# Tuning an antibody Fv against a plasmid stabilization protein

The site on this plasmid stabilization protein from Verrucomicrobiae posed a mixed chemical problem. Its helices and strands set hydrophobic side chains among charged ones, so an antibody had to cover nonpolar surface without stranding charges that water would otherwise solvate. All structures and binding effects described here were computed, and none were measured.

Target sequence: MLDFQFHPEADREADHEFDYLRIHGGDIVASRFLDALEHAIHSCRSHPLLYRMFDKNIRRVILHKPFGEYYLPFVVLDKTIYILAVAHAKRKPFYWRDRLGDTKSL

Starting Fv: VH: EVQLQESGPSLVKPSQTLSLTCSVTGDSSILVNYNWIRKFPGNKLEYMGYIDFSGDTDYNPSLKSRISITRDTSKNQYYLQLNSVTTEDTATYYCARSKTSTNSLYWGQGTTLTVSS VL: DVLMTQTPLSLPVSLGDQASISCRSSQSVLLLEDLTFLEWYLQKPGQSPKLLIYKASNRASGVPDRFSGSGSGTDFTLKISRVEAEDLGVYYCFQGLHFPFTFGAGTKLELK

Predicted starting complex, target first:
Amino acid sequence: MLDFQFHPEADREADHEFDYLRIHGGDIVASRFLDALEHAIHSCRSHPLLYRMFDKNIRRVILHKPFGEYYLPFVVLDKTIYILAVAHAKRKPFYWRDRLGDTKSL
Amino acid sequence: EVQLQESGPSLVKPSQTLSLTCSVTGDSSILVNYNWIRKFPGNKLEYMGYIDFSGDTDYNPSLKSRISITRDTSKNQYYLQLNSVTTEDTATYYCARSKTSTNSLYWGQGTTLTVSS
Amino acid sequence: DVLMTQTPLSLPVSLGDQASISCRSSQSVLLLEDLTFLEWYLQKPGQSPKLLIYKASNRASGVPDRFSGSGSGTDFTLKISRVEAEDLGVYYCFQGLHFPFTFGAGTKLELK
């Protein structure tokens, strides 16, 4: 099973979505979101190549029901899954794309 | 503010199992790892392993099947078990918190363990 | 495992001196061309290690500006522009990209 890392903005998005779901959906809904997130991360770490390339070298995993509007765009780099976002499908498509390796070039 | 406190015995005999507890207060993030690191006499540091937010673990191959890291989320406690200790396991043991996004370590106080007959 | 080679292992100084510590990794600790998983920790006598520098060059909160980190890929440097008594202790570099994560052997900064 590969190692994994989150982009710092993806980490922030996870905390934000958990807090949002806890406030508006209650503790049970928020806990189930964590379970769905855990399952999605475990799945892409175990079987990364089953997720077809979504955009260039970027793959995605969709969270299981009832969180199917959330997805994790990721790349496979060496022996690591790098998760770019905890994204809601209603946000602007590919808003996370600039998280790929361009901050140092500035 | 997150605070970490290690606890456990200060003396263990060779061949016994070391068991340490890390008690955590003030944690507000969900994607965090709890890490165990030890410092040997002579100041060498060794990264031992971690447990992630989902309860999955990864261990330094140097410790192989001797190490086990577990947790009790209801108590916000994290446990280190090291089997079949020798005098070479004498060290100061630290728990440390990191976010999965950075792996930067925020260390507890540490607890010194001596393995001696 | 990624070997972190730290030099010198002992660095005697007078207060007010500039100090420089080198860390070299056996593999690149750079991910995605801009994420450098290289950190510096200071362990003062009687204390636990504390983060000084993350991402090779960023000072952690509360760290004085006399500390600076630089480098890329495999070669990294920590500099202290004017050593103060509170800076004495053991400095470690650390890579947090390649599991198992690894530390340098440490550099003891001490008075002459």

Numbering is sequential along each chain. Antibody residues carry a VH or VL label, and unlabelled residues belong to the target.

In the starting model, VH Ile30 and Leu31 lay against the helical surface around Ala14, while VH Asp52 and Asp56 paired with Arg45. VH Ser101 hydrogen-bonded to Asp11, and the leucines of CDR-L1 covered Leu77 and Tyr82. Each design was built on the reference, meaning the best design so far, and compared with it. The starting Fv served first.

## VH Y50D, F53Y, D58E and VL L31F

These mutations were expected to weaken the complex greatly, and the reference stayed. No reliable pose emerged to explain why. VH Asp58 had already sat near Asp3, so adding another acid at VH 50 may have deepened the repulsion.

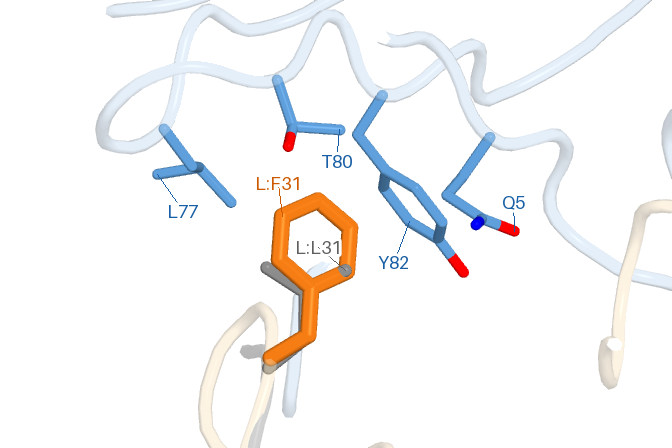
VL L31F is laid onto the reference pose near Gln5, Leu77 and Tyr82, with the old side chain gray, the new one orange and target residues blue. These views use one predicted model apiece and draw its polar contacts as dashes; a bond that most other predictions lack is treated as absent in the text.

## VH D52N, K99L and VL L30I

This design was predicted to bind far less readily and was dropped. Its placement was uncertain, but it removed two plausibly useful charges: VH Asp52 had paired with Arg45, and VH Lys99 had grazed Asp11 and Asp15.

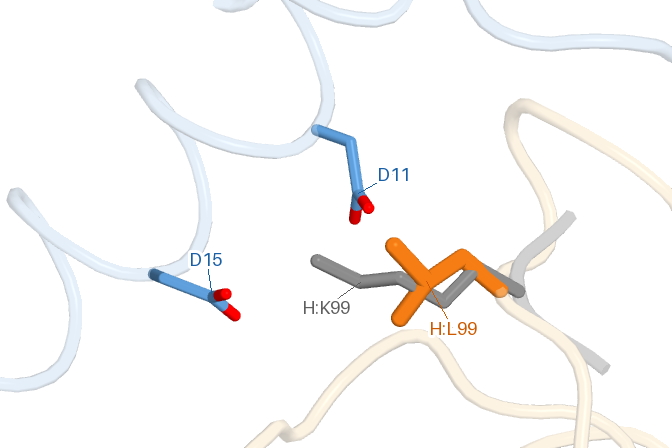
VH K99L is shown with Asp11 and Asp15.

## VH S29R, S101T and VL L32K, L35F

After these mutations, the Fv likely bound much more loosely, so the reference held. VH Ser101 had fitted against Phe6, Pro8 and Asp11, and both VL leucines against Tyr82. Branching, charge or bulk could have disturbed these fits, though no dependable pose showed which.

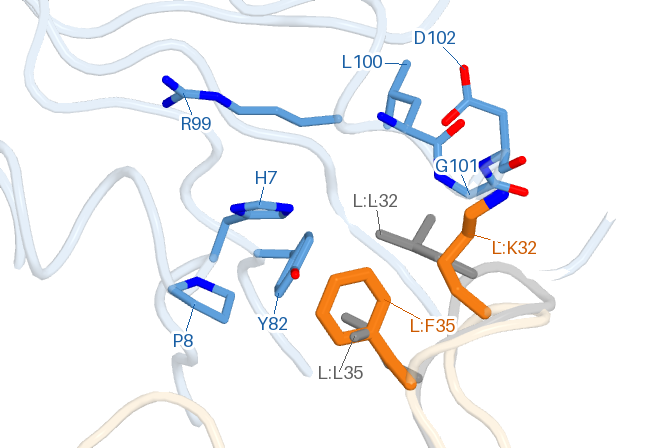
VL L32K and L35F are overlaid on the reference pose near His7, Pro8 and Tyr82.

## VH S54T, D56F, D58K

With these mutations, predicted binding appeared enhanced, and the design became the reference. VH Lys58 formed a salt bridge with Asp3, where the old aspartate had faced a like charge. VH Phe56 traded the Arg45 salt bridge for packing on Met1, while VH Thr54 kept contact with Glu38. Elsewhere, VH Lys99 engaged Asp11 and Asp15. The charge reversal was an attractive explanation, but it was not tested alone.

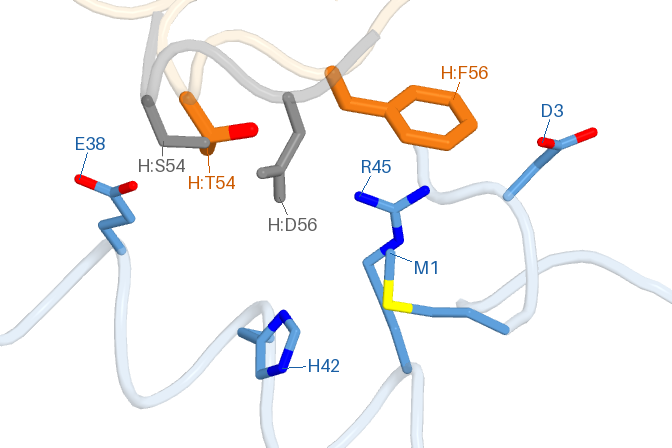
VH D56F and S54T are shown with Met1, Asp3, Glu38 and Arg45.

## VH S29T, L31S, F56L

Predicted affinity was badly compromised here, leaving the reference in place. The pose was unresolved. VH Ser29 had hydrogen-bonded to Asp15, VH Phe56 had covered Met1, and VH Leu31 had touched Phe6, Asp11 and Ala14. A serine at VH 31 probably left nonpolar surface uncovered.

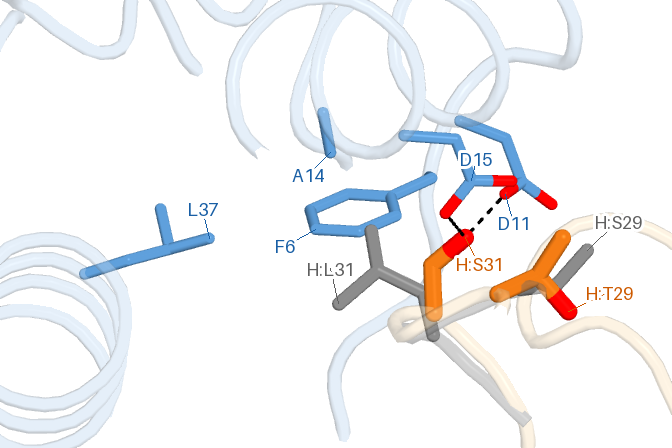
VH L31S and S29T are shown with Phe6, Asp11, Ala14 and Asp15.

## VH I30L, K99N, S101W

This set was expected to weaken the complex sharply and was discarded without yielding a credible pose. VH Ile30 had packed against Phe18 and Leu34. Asparagine could not reproduce the salt bridges of VH Lys99, and tryptophan was probably too large for the snug place held by VH Ser101.

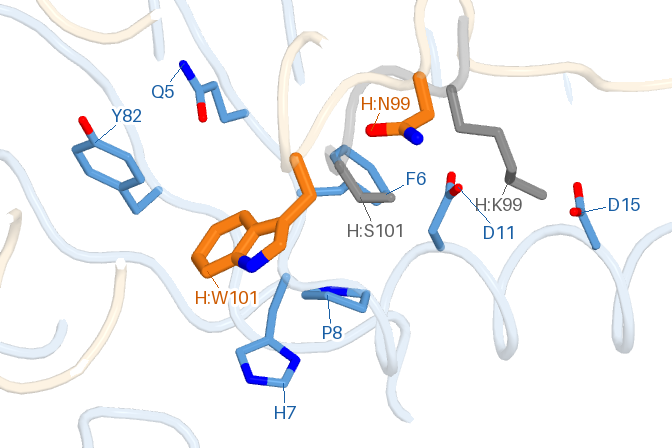
VH S101W and K99N are shown with Gln5, Phe6, Pro8, Asp11 and Asp15.

## VH I30Y, D52Q, T102P and VL L31T

The resulting Fv was predicted to bind less readily, and the reference remained. The mutations altered the packing of VH Ile30 on Phe18, VH Asp52 on Phe4 and VL Leu31 on Tyr82, and put proline into CDR-H3. Without a trustworthy pose, the cause stayed open.

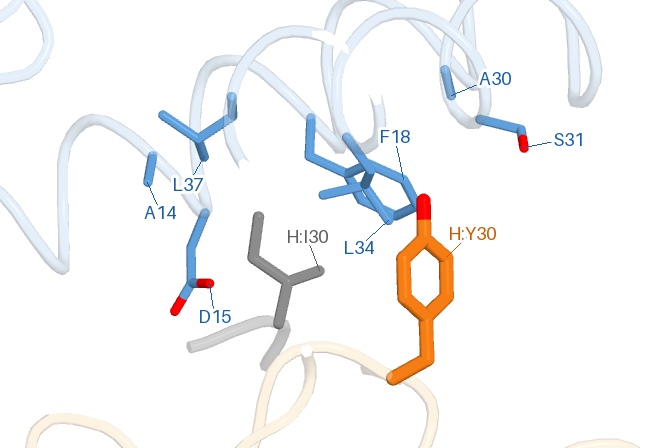
VH I30Y is laid onto the reference pose beside Ala14, Asp15, Phe18 and Leu34.

## VH L31F, Y50K, F56Y and VL L32T

After these mutations, the Fv likely bound much tighter in the model, and it became the reference. VH Phe31 kept the leucine's contacts with Phe6 and Ala14 and reached further, to Asp15, Phe18, Leu34 and Leu37. VH Lys50 made a salt bridge with Asp3, which the tyrosine had only brushed. VH Tyr56 added a hydrogen bond to the Met1 backbone and packed against Arg45, while VL Thr32 met Leu100.

Fuller hydrophobic coverage and better charge pairing plausibly outweighed the hydrogen bonds that VH Ser29 and Ile30 lost to Asp15.

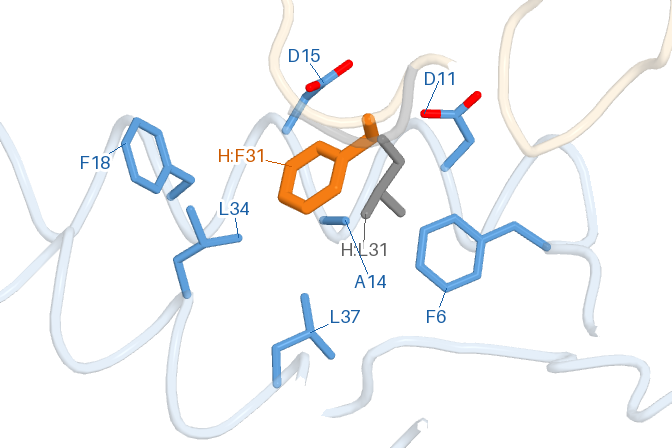
VH L31F is shown with Phe6, Ala14, Phe18, Leu34 and Leu37.

## VH I30L, Y56W, T102I, N103D

With this combination, predicted binding appeared diminished, and it was set aside. VH Leu30 kept Phe18 but lost Leu34, VH Trp56 lost the hydrogen bond to Met1, and VH Asp103 gave up the one to Gln5. New packing by VH Trp56 on Asp3 and VH Ile102 on Pro8 apparently did not compensate.

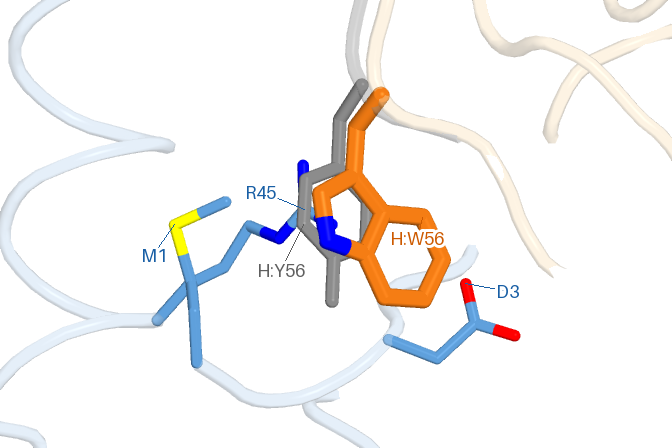
VH Y56W is shown with Met1, Asp3 and Arg45.

## VH S101R and VL L35F, F37Y

Predicted affinity fell steeply, so the reference stood. All three side chains grew beside the stretch from Gln5 to Pro8, where the originals already made contact. Crowding seemed plausible, although no reliable pose confirmed it.

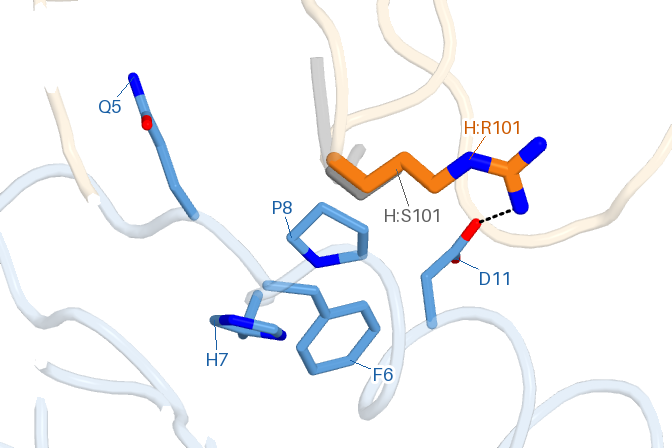
VH S101R is shown with Gln5, Phe6, Pro8 and Asp11.

## VH T100K, S101T and VL H98Q

These mutations were expected to weaken the complex greatly and were not kept. VH Lys100 reached Asp3 but also came near the positive Arg45. VH Thr101 lost the serine's hydrogen bond to Asp11 and its contact with Pro8, and VH Phe31 lost Asp15, Phe18 and Leu34. VL 98 still only grazed Asp78. The added salt bridge seemed a poor exchange for the disturbed fit.

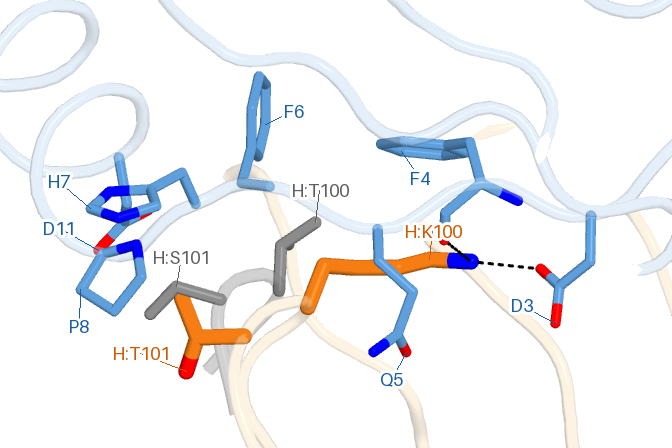
VH S101T and T100K are shown with Asp3, Phe6, Pro8 and Asp11.

## VH F31L, F53R, Y56L and VL F37T

This Fv was predicted to bind far less readily, and the reference held. Four aromatic rings disappeared together, including VH Phe31 from the hydrophobic patch and VH Phe53 from Phe4, Phe6, Glu38 and Ile41. Lost packing was the natural inference, though the design could not be placed with confidence.

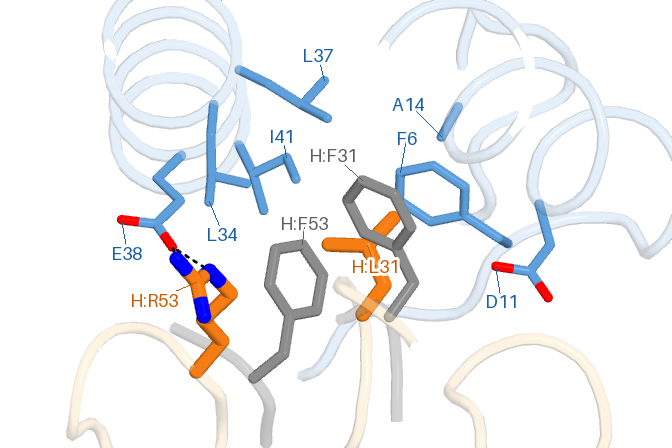
VH F31L and F53R are shown with Phe6, Leu34, Leu37, Glu38 and Ile41.

## VH N33K, Y56F, K99R

After these mutations, the modelled Fv likely bound tighter, and it became the reference. VH Arg99 formed salt bridges with Asp11 and Asp15, where the lysine had by then only skimmed Asp11. Its broad guanidinium group may have spanned the acids more easily. VH Phe56 still packed on Met1 and Arg45, suggesting that the tyrosine's hydrogen bond was dispensable. Neither residue at VH 33 made steady contact.

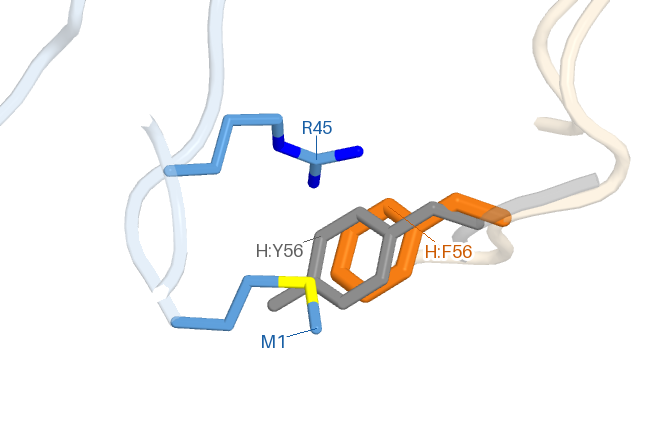
VH Y56F is shown with Met1 and Arg45.

## VH T54L, K58Y and VL L31I, T32I

With these changes, predicted binding appeared reduced, and the reference stayed. VH Leu54 gained packing on Phe4, Glu38 and Ile41, and VL Ile32 met Thr103, but VL Ile31 lost Tyr82. VH Tyr58 hydrogen-bonded to Arg45 while forfeiting the Asp3 salt bridge, perhaps the costlier side of that trade.

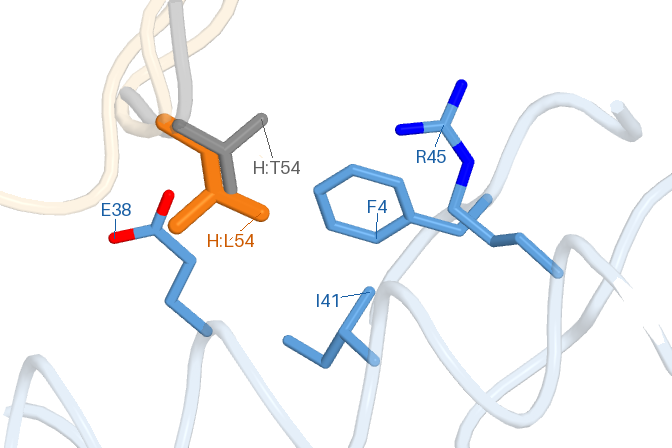
VH T54L is shown with Phe4, Glu38, Ile41 and Arg45.

## VH T54S, F56D, T100F

Predicted affinity was compromised, and the design was dropped. VH Asp56 paired with Arg45 and hydrogen-bonded to His42 but left Met1. VH Ser54 touched Glu38, and VH Phe100 added contact with Phe4. Meanwhile, VH Phe31 lost Phe6, VH Phe53 lost Phe4 and VH Lys58 lost Asp3, so the new contacts may simply have displaced established ones.

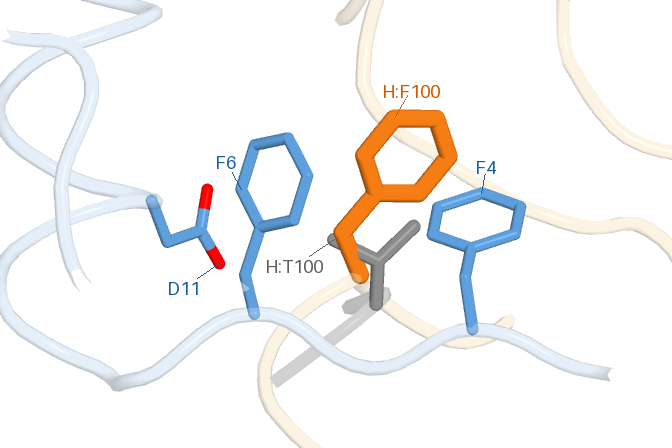
VH T100F is shown with Phe4, Phe6 and Asp11.

## VH I30R, F56L, R99I, N103Y

This set was expected to weaken the complex severely, and the reference remained. VH Ile99 abandoned the salt bridges to Asp11 and Asp15, while VH Arg30 lost Leu34 and approached the like-charged Arg22. VH Leu56 kept the ring's partners. VH Tyr103 gained Gln5 and Pro8, but VH Ser101 lost Gln5 and Phe6. Poorer charge matching probably contributed.

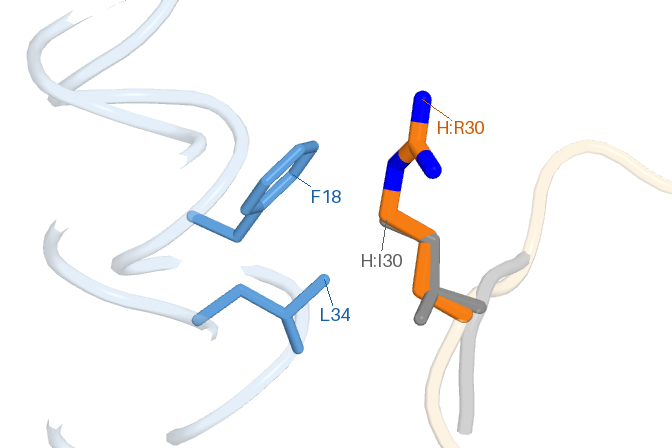
VH I30R is shown with Phe18 and Leu34.

## VH S29E, T54Q, N103D

This design was predicted to bind far less readily and was not adopted. The original residues had little or no target contact, and no dependable pose emerged, so contacts did not explain the result. Extra negative charge near an acidic surface was one possibility.

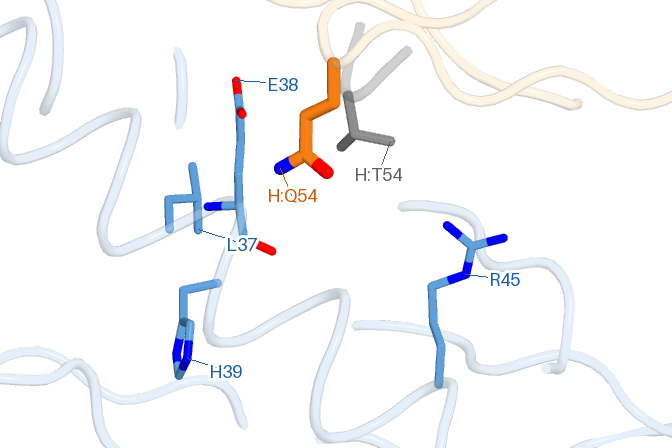
VH T54Q is overlaid on the reference pose near Leu37, Glu38 and Arg45.

## The final design and what the target favored

The best design was the reference produced by VH N33K, Y56F and K99R. Relative to the start, it carried VH L31F, N33K, Y50K, S54T, D56F, D58K and K99R, plus VL L32T. It was predicted to bind far better, with a confidently modelled interface.

Final Fv: VH: EVQLQESGPSLVKPSQTLSLTCSVTGDSSIFVKYNWIRKFPGNKLEYMGKIDFTGFTKYNPSLKSRISITRDTSKNQYYLQLNSVTTEDTATYYCARSRTSTNSLYWGQGTTLTVSS VL: DVLMTQTPLSLPVSLGDQASISCRSSQSVLLTEDLTFLEWYLQKPGQSPKLLIYKASNRASGVPDRFSGSGSGTDFTLKISRVEAEDLGVYYCFQGLHFPFTFGAGTKLELK

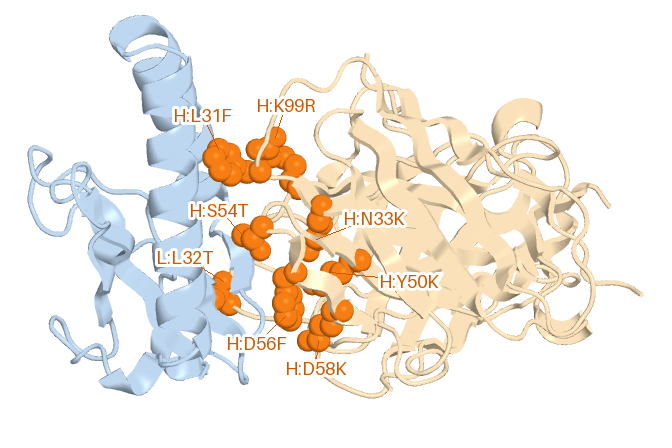
The whole final complex is shown with the target pale blue, the Fv pale orange and side chains differing from the start as orange spheres.

Because mutations always came in groups, preferences at single positions remained inferences. The predictions favored hydrophobic coverage: VH Ile30 and Phe31 over the patch around Phe18 and Leu34, VH Phe53 against Phe4 and Phe6, and phenylalanine or tyrosine at VH 56 against Met1 and Arg45. VL Leu31 and Phe37 extended the interface to Tyr82 and Gln5.

They also favored matched charges, with lysines at VH 50 and 58 for Asp3, arginine at VH 99 for Asp11 and Asp15, and aspartate at VH 52 for Arg45. VH Thr100 and Ser101 suited the close approach to Phe6, and every design that replaced that serine fared far worse in the predictions. The changes to avoid were added bulk at VH 101, acids near Asp3, a neutral residue at VH 99, and positive charge at VH 30 or 100, where target arginines lay close.